# Side-chain changes in a helical minibinder against TsaE

The starting design is a 78-residue minibinder that lays two helices against bacterial TsaE, a protein of tRNA threonylcarbamoyladenosine biosynthesis. All structures and shifts in binding described here are computed, and none has been confirmed by measurement.

Target sequence: MATPHFITRTGRQTTELGQKIGKLLRADILPDFPGKGFHMALNGDLGAGKTTFVQGLARGLNVPESYYITSPTFNIINEYPCDGRALCHIDLYRLGAADELEFTGFQDLLDQGNILIVEWPQMLMDDDFFFDLVLDFHLTENFSRKISFSGSGQPASNLLQNLFS

Starting design: SRIERIKSQIRALQVIDKALFPILQDLQAAFRKSKSGVTKRDIKEAIEIVIDALKAVDELIEQLLSELEDAIEEAKRQ

Predicted structure:
């Protein structure tokens, strides 16, 4: 029953974890899988640092610092440039009808080999959408963050081997 | 103490999260089942209110966690 995880005790530590993953993706994982995107689901407790993690991830992926990383508000999807592709931060908090997503240009983002980060991913998981990596965020009794990882496929397996070695 | 007061505030907000999340799920299910355009619009408005509340609670928890980190650090310097 051992799920690989990190315990972070501060928001800064959560940002640093995201940054490490972004650096690994950019430098070590994505070059070995040209043309492929990388799709992540962020699940778990509200307030447990999902957006803070994405801010760190954007740093590790070299998103320009001029971009302010926030959860999407109006368009469901925020796009940020990183090295010839985009980091697409998607928040599915909104109404749970999957056909609303088709009007956002979501399929075009998938076809471009982008890095997708999906908060509130249940709608896509119910439709058997493939995620390379699923993170579960839990706020513990002493207010540390337990961030658990589930990978699927070779890019995710390679990432987890590097992250937990 | 300041540390214990902040912890208590976070726990109270977590109770609100646990109460609102099932309500959101029920509203989303009702939206999918509704056949009336008027009823769908009313349910969508309720969903947006609940989402706004959940986002506000999320922001407050993150803010209080930052304050807790500061309070713990101050206590260590004494």
């Amino acid at each position: 029953m051992a799920t690989p995880h990190f315990i972070t005790r501060t928001g800064r530590q959560t940002t640093e974890l995201g940054q490490k993953i972004g650096k690994l993706l950019r430098a070590d994982i994505l070059p070995d899988f040209p043309g492929k995107g990388f799709h992540m689901a962020l699940n778990g407790d509200l307030g447990a640092g999902k957006t803070t993690f994405v801010q760190g991830l954007a740093r590790g992926l070299n998103v320009p610092e001029s971009y302010y990383i926030t959860s999407p508000t109006f368009n469901i999807i925020n796009e940020y440039p990183c090295d010839g592709r985009a980091l697409c931060h998607i928040d599915l908090y909104r109404l749970g009808a999957a056909d609303e997503l088709e009007f956002t240009g979501f399929q075009d983002l998938l076809d471009q080999g982008n890095i997708l980060i999906v908060e509130w991913p249940q709608m896509l998981m119910d439709d058997d959408f493939f995620f390379d990596l699923v993170l579960d965020f839990h706020l513990t009794e002493n207010f540390s963050r337990k961030i658990s990882f589930s990978g699927s496929g070779q890019p995710a397996s390679n990432l987890l081997q590097n992250l937990f070695s | 103490s300041r540390i214990e007061r902040i912890k208590s505030q976070i726990r109270a907000l977590q109770v609100i999260d646990k109460a609102l999340f099932p309500i959101l799920q029920d509203l989303q299910a009702a939206f999918r089942k509704s056949k009336s355009g008027v009823t769908k619009r009313d349910i969508k408005e309720a969903i947006e209110i609940v989402i706004d509340a959940l986002k506000a609670v999320d922001e407050l928890i993150e803010q209080l966690l930052s304050e807790l980190e500061d309070a713990i650090e101050e206590a260590k310097r004494q």

The binder sits mostly on loops. From its first helix, Lys7, Ile10 and Arg11 gather around target Phe143, Asp17 lies against target Leu46, and Phe21 and Leu24 cover target Trp120.

Along the second helix, Ile51 and Lys55 rest on target Tyr93, while Leu54, Asp58, Ile61 and Glu62 follow the target's Leu46–Gly47 loop. Binder Leu65 and Leu68 return to target Phe143, and binder Glu69 pairs with target Arg145.

## L54R and E62A

Should L54R and E62A be adopted, the target is predicted to be held about as tightly as before. Binder Arg54 only grazes target Leu46 and Tyr93, and binder Ala62 gives up the glutamate's hydrogen bond to target Thr52 and most of its contact with Gly47. Elsewhere, binder Val57 settles on target Leu46 while binder Leu24 leaves target Trp120. The contacts do not make clear why these losses cost so little. The starting design remains the incumbent.

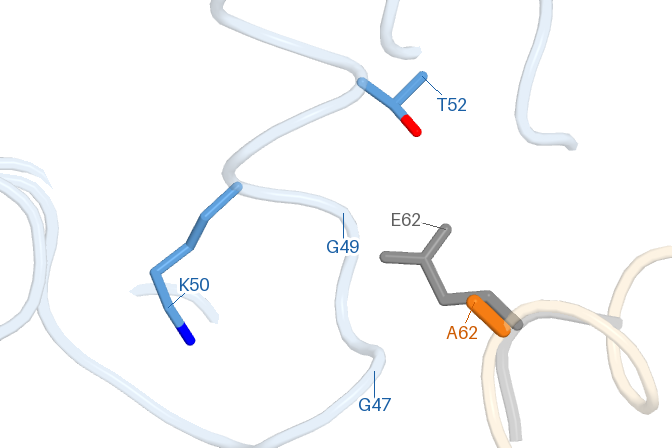
E62A is shown with the old side chain in gray, the new one in orange, and target Gly47, Gly49, Lys50 and Thr52 in blue. Here and below, any dashes link polar atoms that lie close in one sampled model; the text counts only contacts that most of the models share.

## L65I

The complex with the L65I variant is predicted to be less tight than the incumbent's. Binder Leu65 nestles against target Leu139 and Phe143. Isoleucine branches closer to the backbone and may fit that surface less well, although the variant cannot be placed reliably enough to tell. Leucine stays.

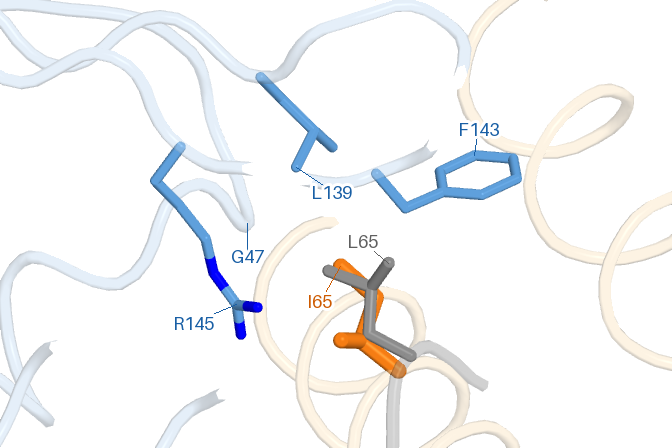
L65I is shown with target Leu139, Phe143 and Arg145.

## K44E and E62K

The variant carrying K44E and E62K is expected to bind less avidly than the incumbent. Beforehand, binder Lys44 skims target Leu95 and Glu100, and binder Glu62 hydrogen-bonds to target Thr52. A glutamate near target Glu100 could be repelled, and a lysine could spoil the bond to Thr52. With no dependable geometry for the variant, neither charge reversal can be singled out, and both are dropped.

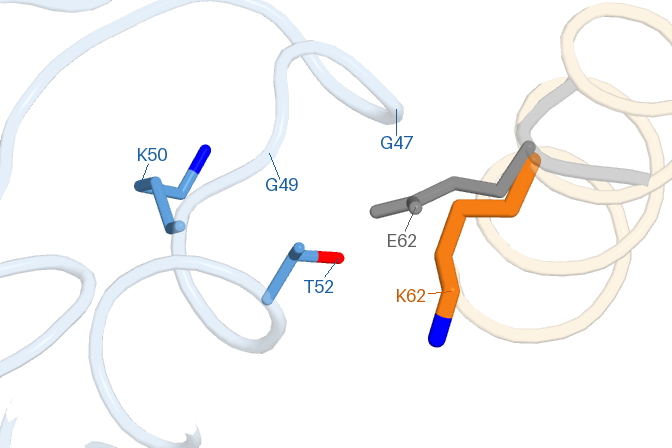
E62K appears beside target Gly47, Gly49, Lys50 and Thr52.

## L54M

Given L54M, we would expect improved binding. Methionine lies against target Leu46 as leucine did, while binder Val57 gains contact with that residue and binder Leu24 loses target Trp120. The same exchange accompanied L54R and E62A, so it hardly explains the gain alone. Perhaps a flexible, uncharged chain adapts better to this hydrophobic loop residue. The variant becomes the incumbent.

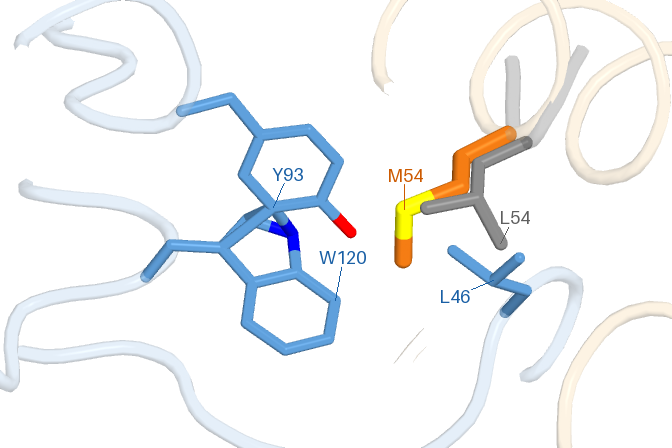
L54M is shown among target Leu46, Tyr93 and Trp120.

## Q14W

For the modelled complex, Q14W is an affinity-reducing change. Binder Gln14, on the first helix, only brushes target Leu139 and Phe143, whereas tryptophan spreads across both and reaches Thr140 and Glu141. The added contact does not account for the decline, though the bulky ring may crowd this stretch or shield polar groups from water. Glutamine is retained.

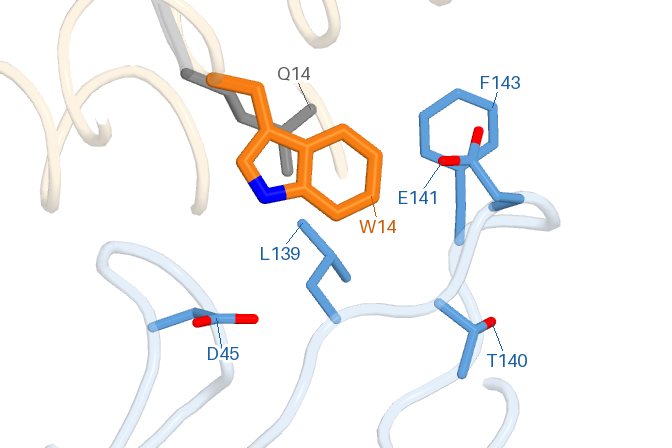
Q14W is shown with target Leu139, Thr140, Glu141 and Phe143.

## E69H

When E69H is introduced into the incumbent, predicted binding declines sharply. Binder Glu69, late in the second helix, rests on target Thr10, hydrogen-bonds to the backbone of Gly11 and forms a salt bridge with Arg145. A mostly neutral histidine is a poor substitute for that carboxylate, which probably explains the loss, although the variant's own placement is uncertain. Glutamate stays.

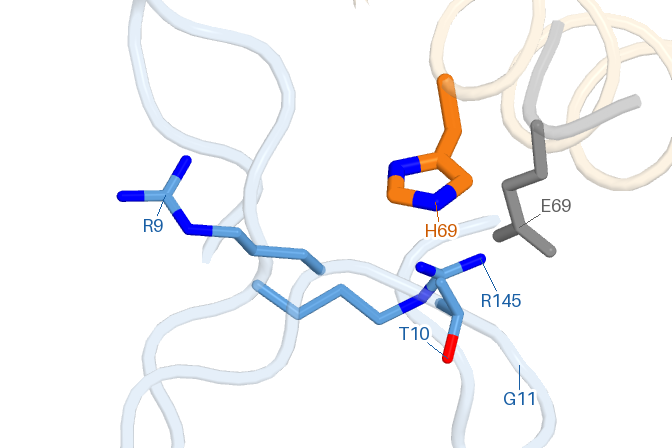
E69H appears with target Arg9, Thr10, Gly11 and Arg145.

## D17A and E48N

Should D17A and E48N be adopted, the target is expected to be held more tightly. Binder position 17 keeps its contact with target Leu46, and position 48 stays at the fringe of target Arg94. Binder Lys55 no longer leans on target Tyr93.

Alanine favors a helix and avoids pressing a charge against a leucine, so it is a plausible source of the gain, but this variant cannot separate the two changes. Both join Met54 in the incumbent.

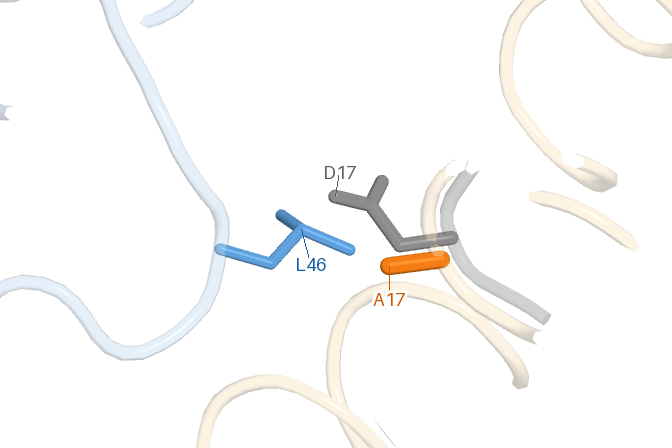
D17A is shown next to target Leu46.

## K55H

The K55H complex is computed to be about as tight as the incumbent's. In the incumbent, binder Lys55 hydrogen-bonds to target Ser71 and the backbone of Pro72, and forms a salt bridge with Asp91. Histidine offers just a hydrogen bond to target Asp91. The lysine's network may therefore be worth little more than the water it displaces. The change is not taken up.

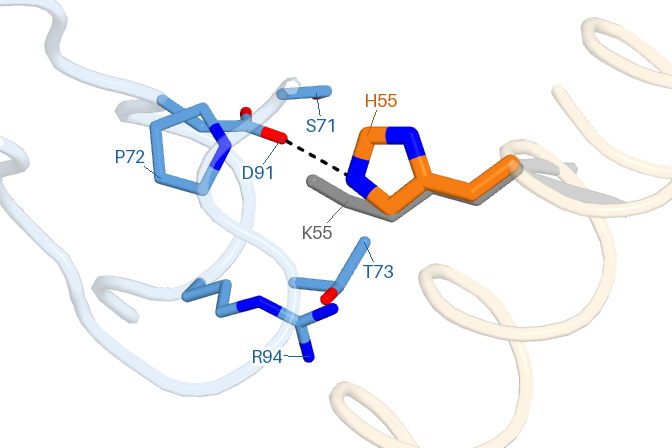
K55H is shown with target Ser71, Pro72 and Asp91.

## I51F

The I51F variant is predicted to bind about as well as the incumbent. Binder Ile51 lies on target Tyr93 and Arg94, and phenylalanine extends that contact to Asp91. Binder Gln28 gains a hydrogen bond to the backbone of target Leu95 and binder Ile47 meets target Arg94, but binder Lys55 loses its bond to target Pro72. These effects may cancel, and the incumbent stands.

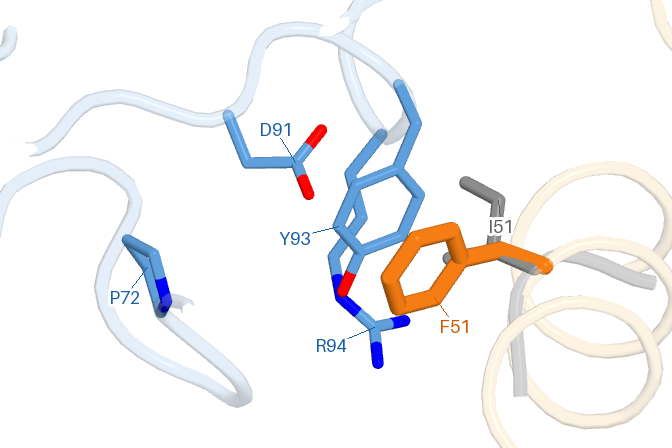
I51F appears beside target Asp91, Tyr93 and Arg94.

## R32Q

Given R32Q, expected binding is essentially unaltered. Binder Arg32, late in the first helix, makes only glancing contact with target Gly96, while glutamine sits against neighboring Ala97. The positive charge seems dispensable beside this loop, but removing it brings no clear benefit, so arginine is kept.

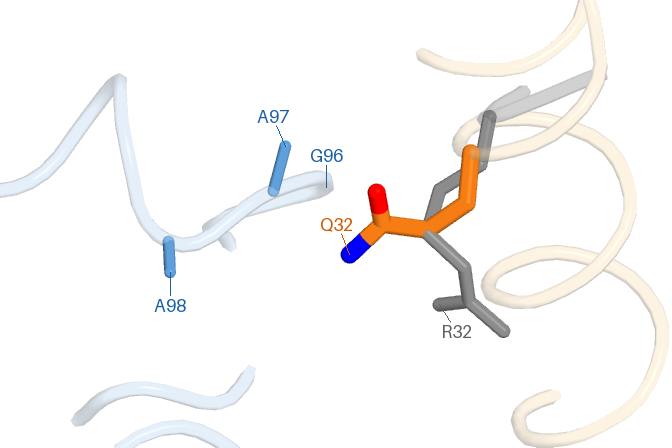
R32Q is shown with target Gly96, Ala97 and Ala98.

## I51V

For the binder on this target, I51V is predicted to be an affinity-enhancing change. Valine is a carbon smaller than isoleucine yet still touches target Tyr93 and Arg94. The new contacts come from the binder's other helix: Leu24 and Gln25 meet target Trp120, and Gln28 hydrogen-bonds to the backbone of target Leu95.

Phenylalanine also brought that hydrogen bond, without a predicted gain, so the packing on target Trp120 is the more telling difference. A smaller side chain may let the first helix settle closer. Val51 is carried into the incumbent.

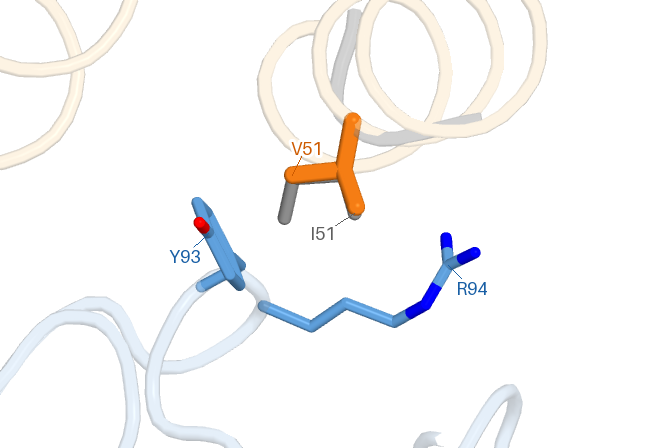
I51V is shown against target Tyr93 and Arg94.

## F21M and F31L

When F21M and F31L enter the incumbent, modelled binding holds steady. Binder Met21 keeps target Trp120 but lets go of Leu46, and binder Leu31 keeps target Gly96 but loses Ala97 and Glu100. Binder Val57 also leaves target Leu46.

In return, binder Gln28 bonds to the backbone of target Leu92, binder Arg32 rests on target Gly96, and binder Met54 reaches target Trp120. The neighbors appear to compensate for the missing rings. Neither change is kept.

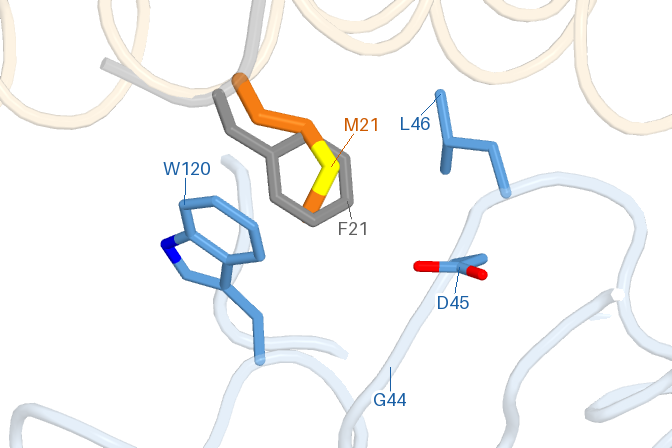
F21M appears with target Leu46 and Trp120.

## K7R

Should K7R be adopted, the predicted hold on the target is much the same. Near the start of the binder's first helix, either side chain lies against target Phe143, and the variant adds contact between binder Met54 and target Trp120. Both residues are long and positively charged, and presumably suit the aromatic ring similarly. Lysine remains.

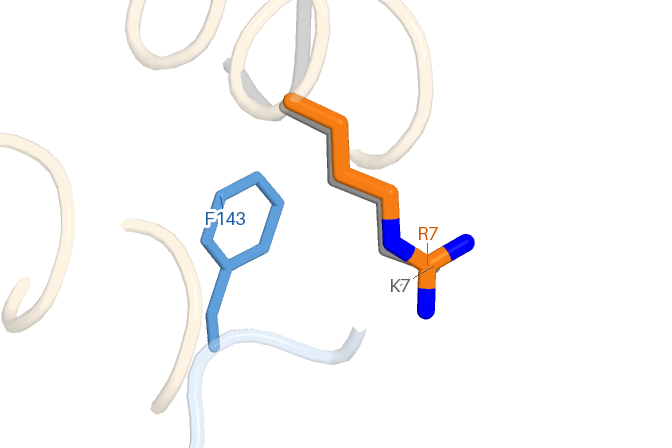
K7R is shown beside target Phe143.

## N48E

The N48E complex is predicted to be about as tight as the incumbent's. By now binder Asn48 hydrogen-bonds to target Arg94 through both its backbone and its side chain. Restoring glutamate replaces these bonds with packing and a salt bridge, while binder Lys44 meets target Leu95 and binder Met54 meets target Trp120.

This neutral reversal suggests that D17A supplied the earlier paired gain, with the caveat that binder position 51 has since changed. Asparagine stays.

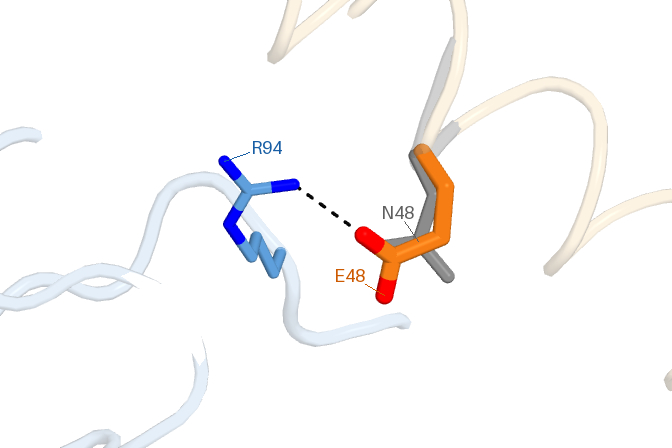
N48E is shown next to target Arg94.

## M54R

The M54R variant is expected to bind less avidly than the incumbent. Arginine preserves methionine's contacts with target Leu46 and Tyr93 and adds a hydrogen bond to the tyrosine, while binder Glu62 gains one to the backbone of target Gly49. However, binder Phe21 loses target Leu46, and binder Leu24 and Gln25 come away from target Trp120.

Accommodating a charge here may disturb the first helix's packing. Arginine's earlier neutral result is compatible with this, since it came with E62A and was compared with the less favorable leucine. Methionine is retained.

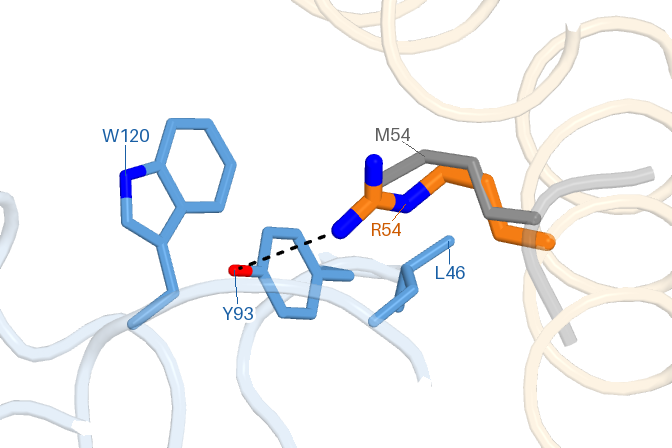
M54R appears among target Leu46, Tyr93 and Trp120.

## The final design: D17A, E48N, I51V and L54M

The best design overall is the incumbent established by I51V. It is predicted to bind far better than the starting design, and its interface is modelled with confidence.

Final design: SRIERIKSQIRALQVIAKALFPILQDLQAAFRKSKSGVTKRDIKEAINIVVDAMKAVDELIEQLLSELEDAIEEAKRQ

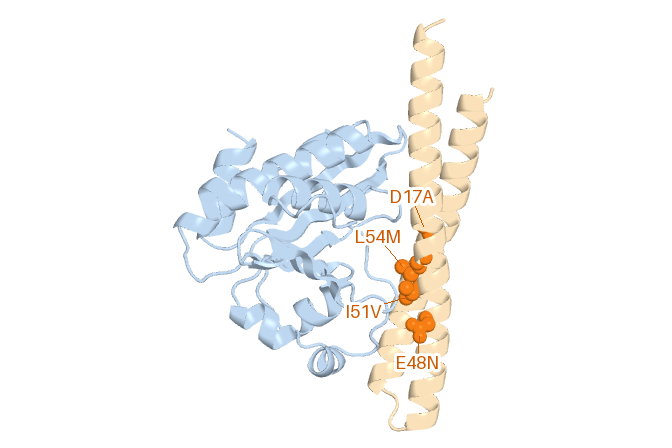
The whole final complex is shown with the target in pale blue, the binder in pale orange, and side chains that differ from the start as orange spheres.

## What TsaE wants from a binder

The predictions favor modestly sized, uncharged side chains around target Leu46 and Tyr93: a flexible methionine at binder position 54, a compact valine at 51 and, probably, alanine at 17. In this combination, binder Phe21, Leu24 and Gln25 lie on target Trp120.

Farther along the second helix, they favor leucine at 65 against target Leu139 and Phe143, and especially glutamate at 69, facing target Gly11 and Arg145. Binder Asp58 retains its bond to the backbone of target Gly47, but its importance is untested. Binder positions 7, 32, 48 and 55 tolerate the alternatives tried, as do 21 and 31 when changed together.

On the binder, the predictions argue against histidine at 69, isoleucine at 65, tryptophan at 14, arginine in place of Met54, and reversing the charges at 44 and 62 together. Extra bulk or an added hydrogen bond is not enough by itself, and the favored side chains appear to be those that let both helices sit comfortably on the target's loops.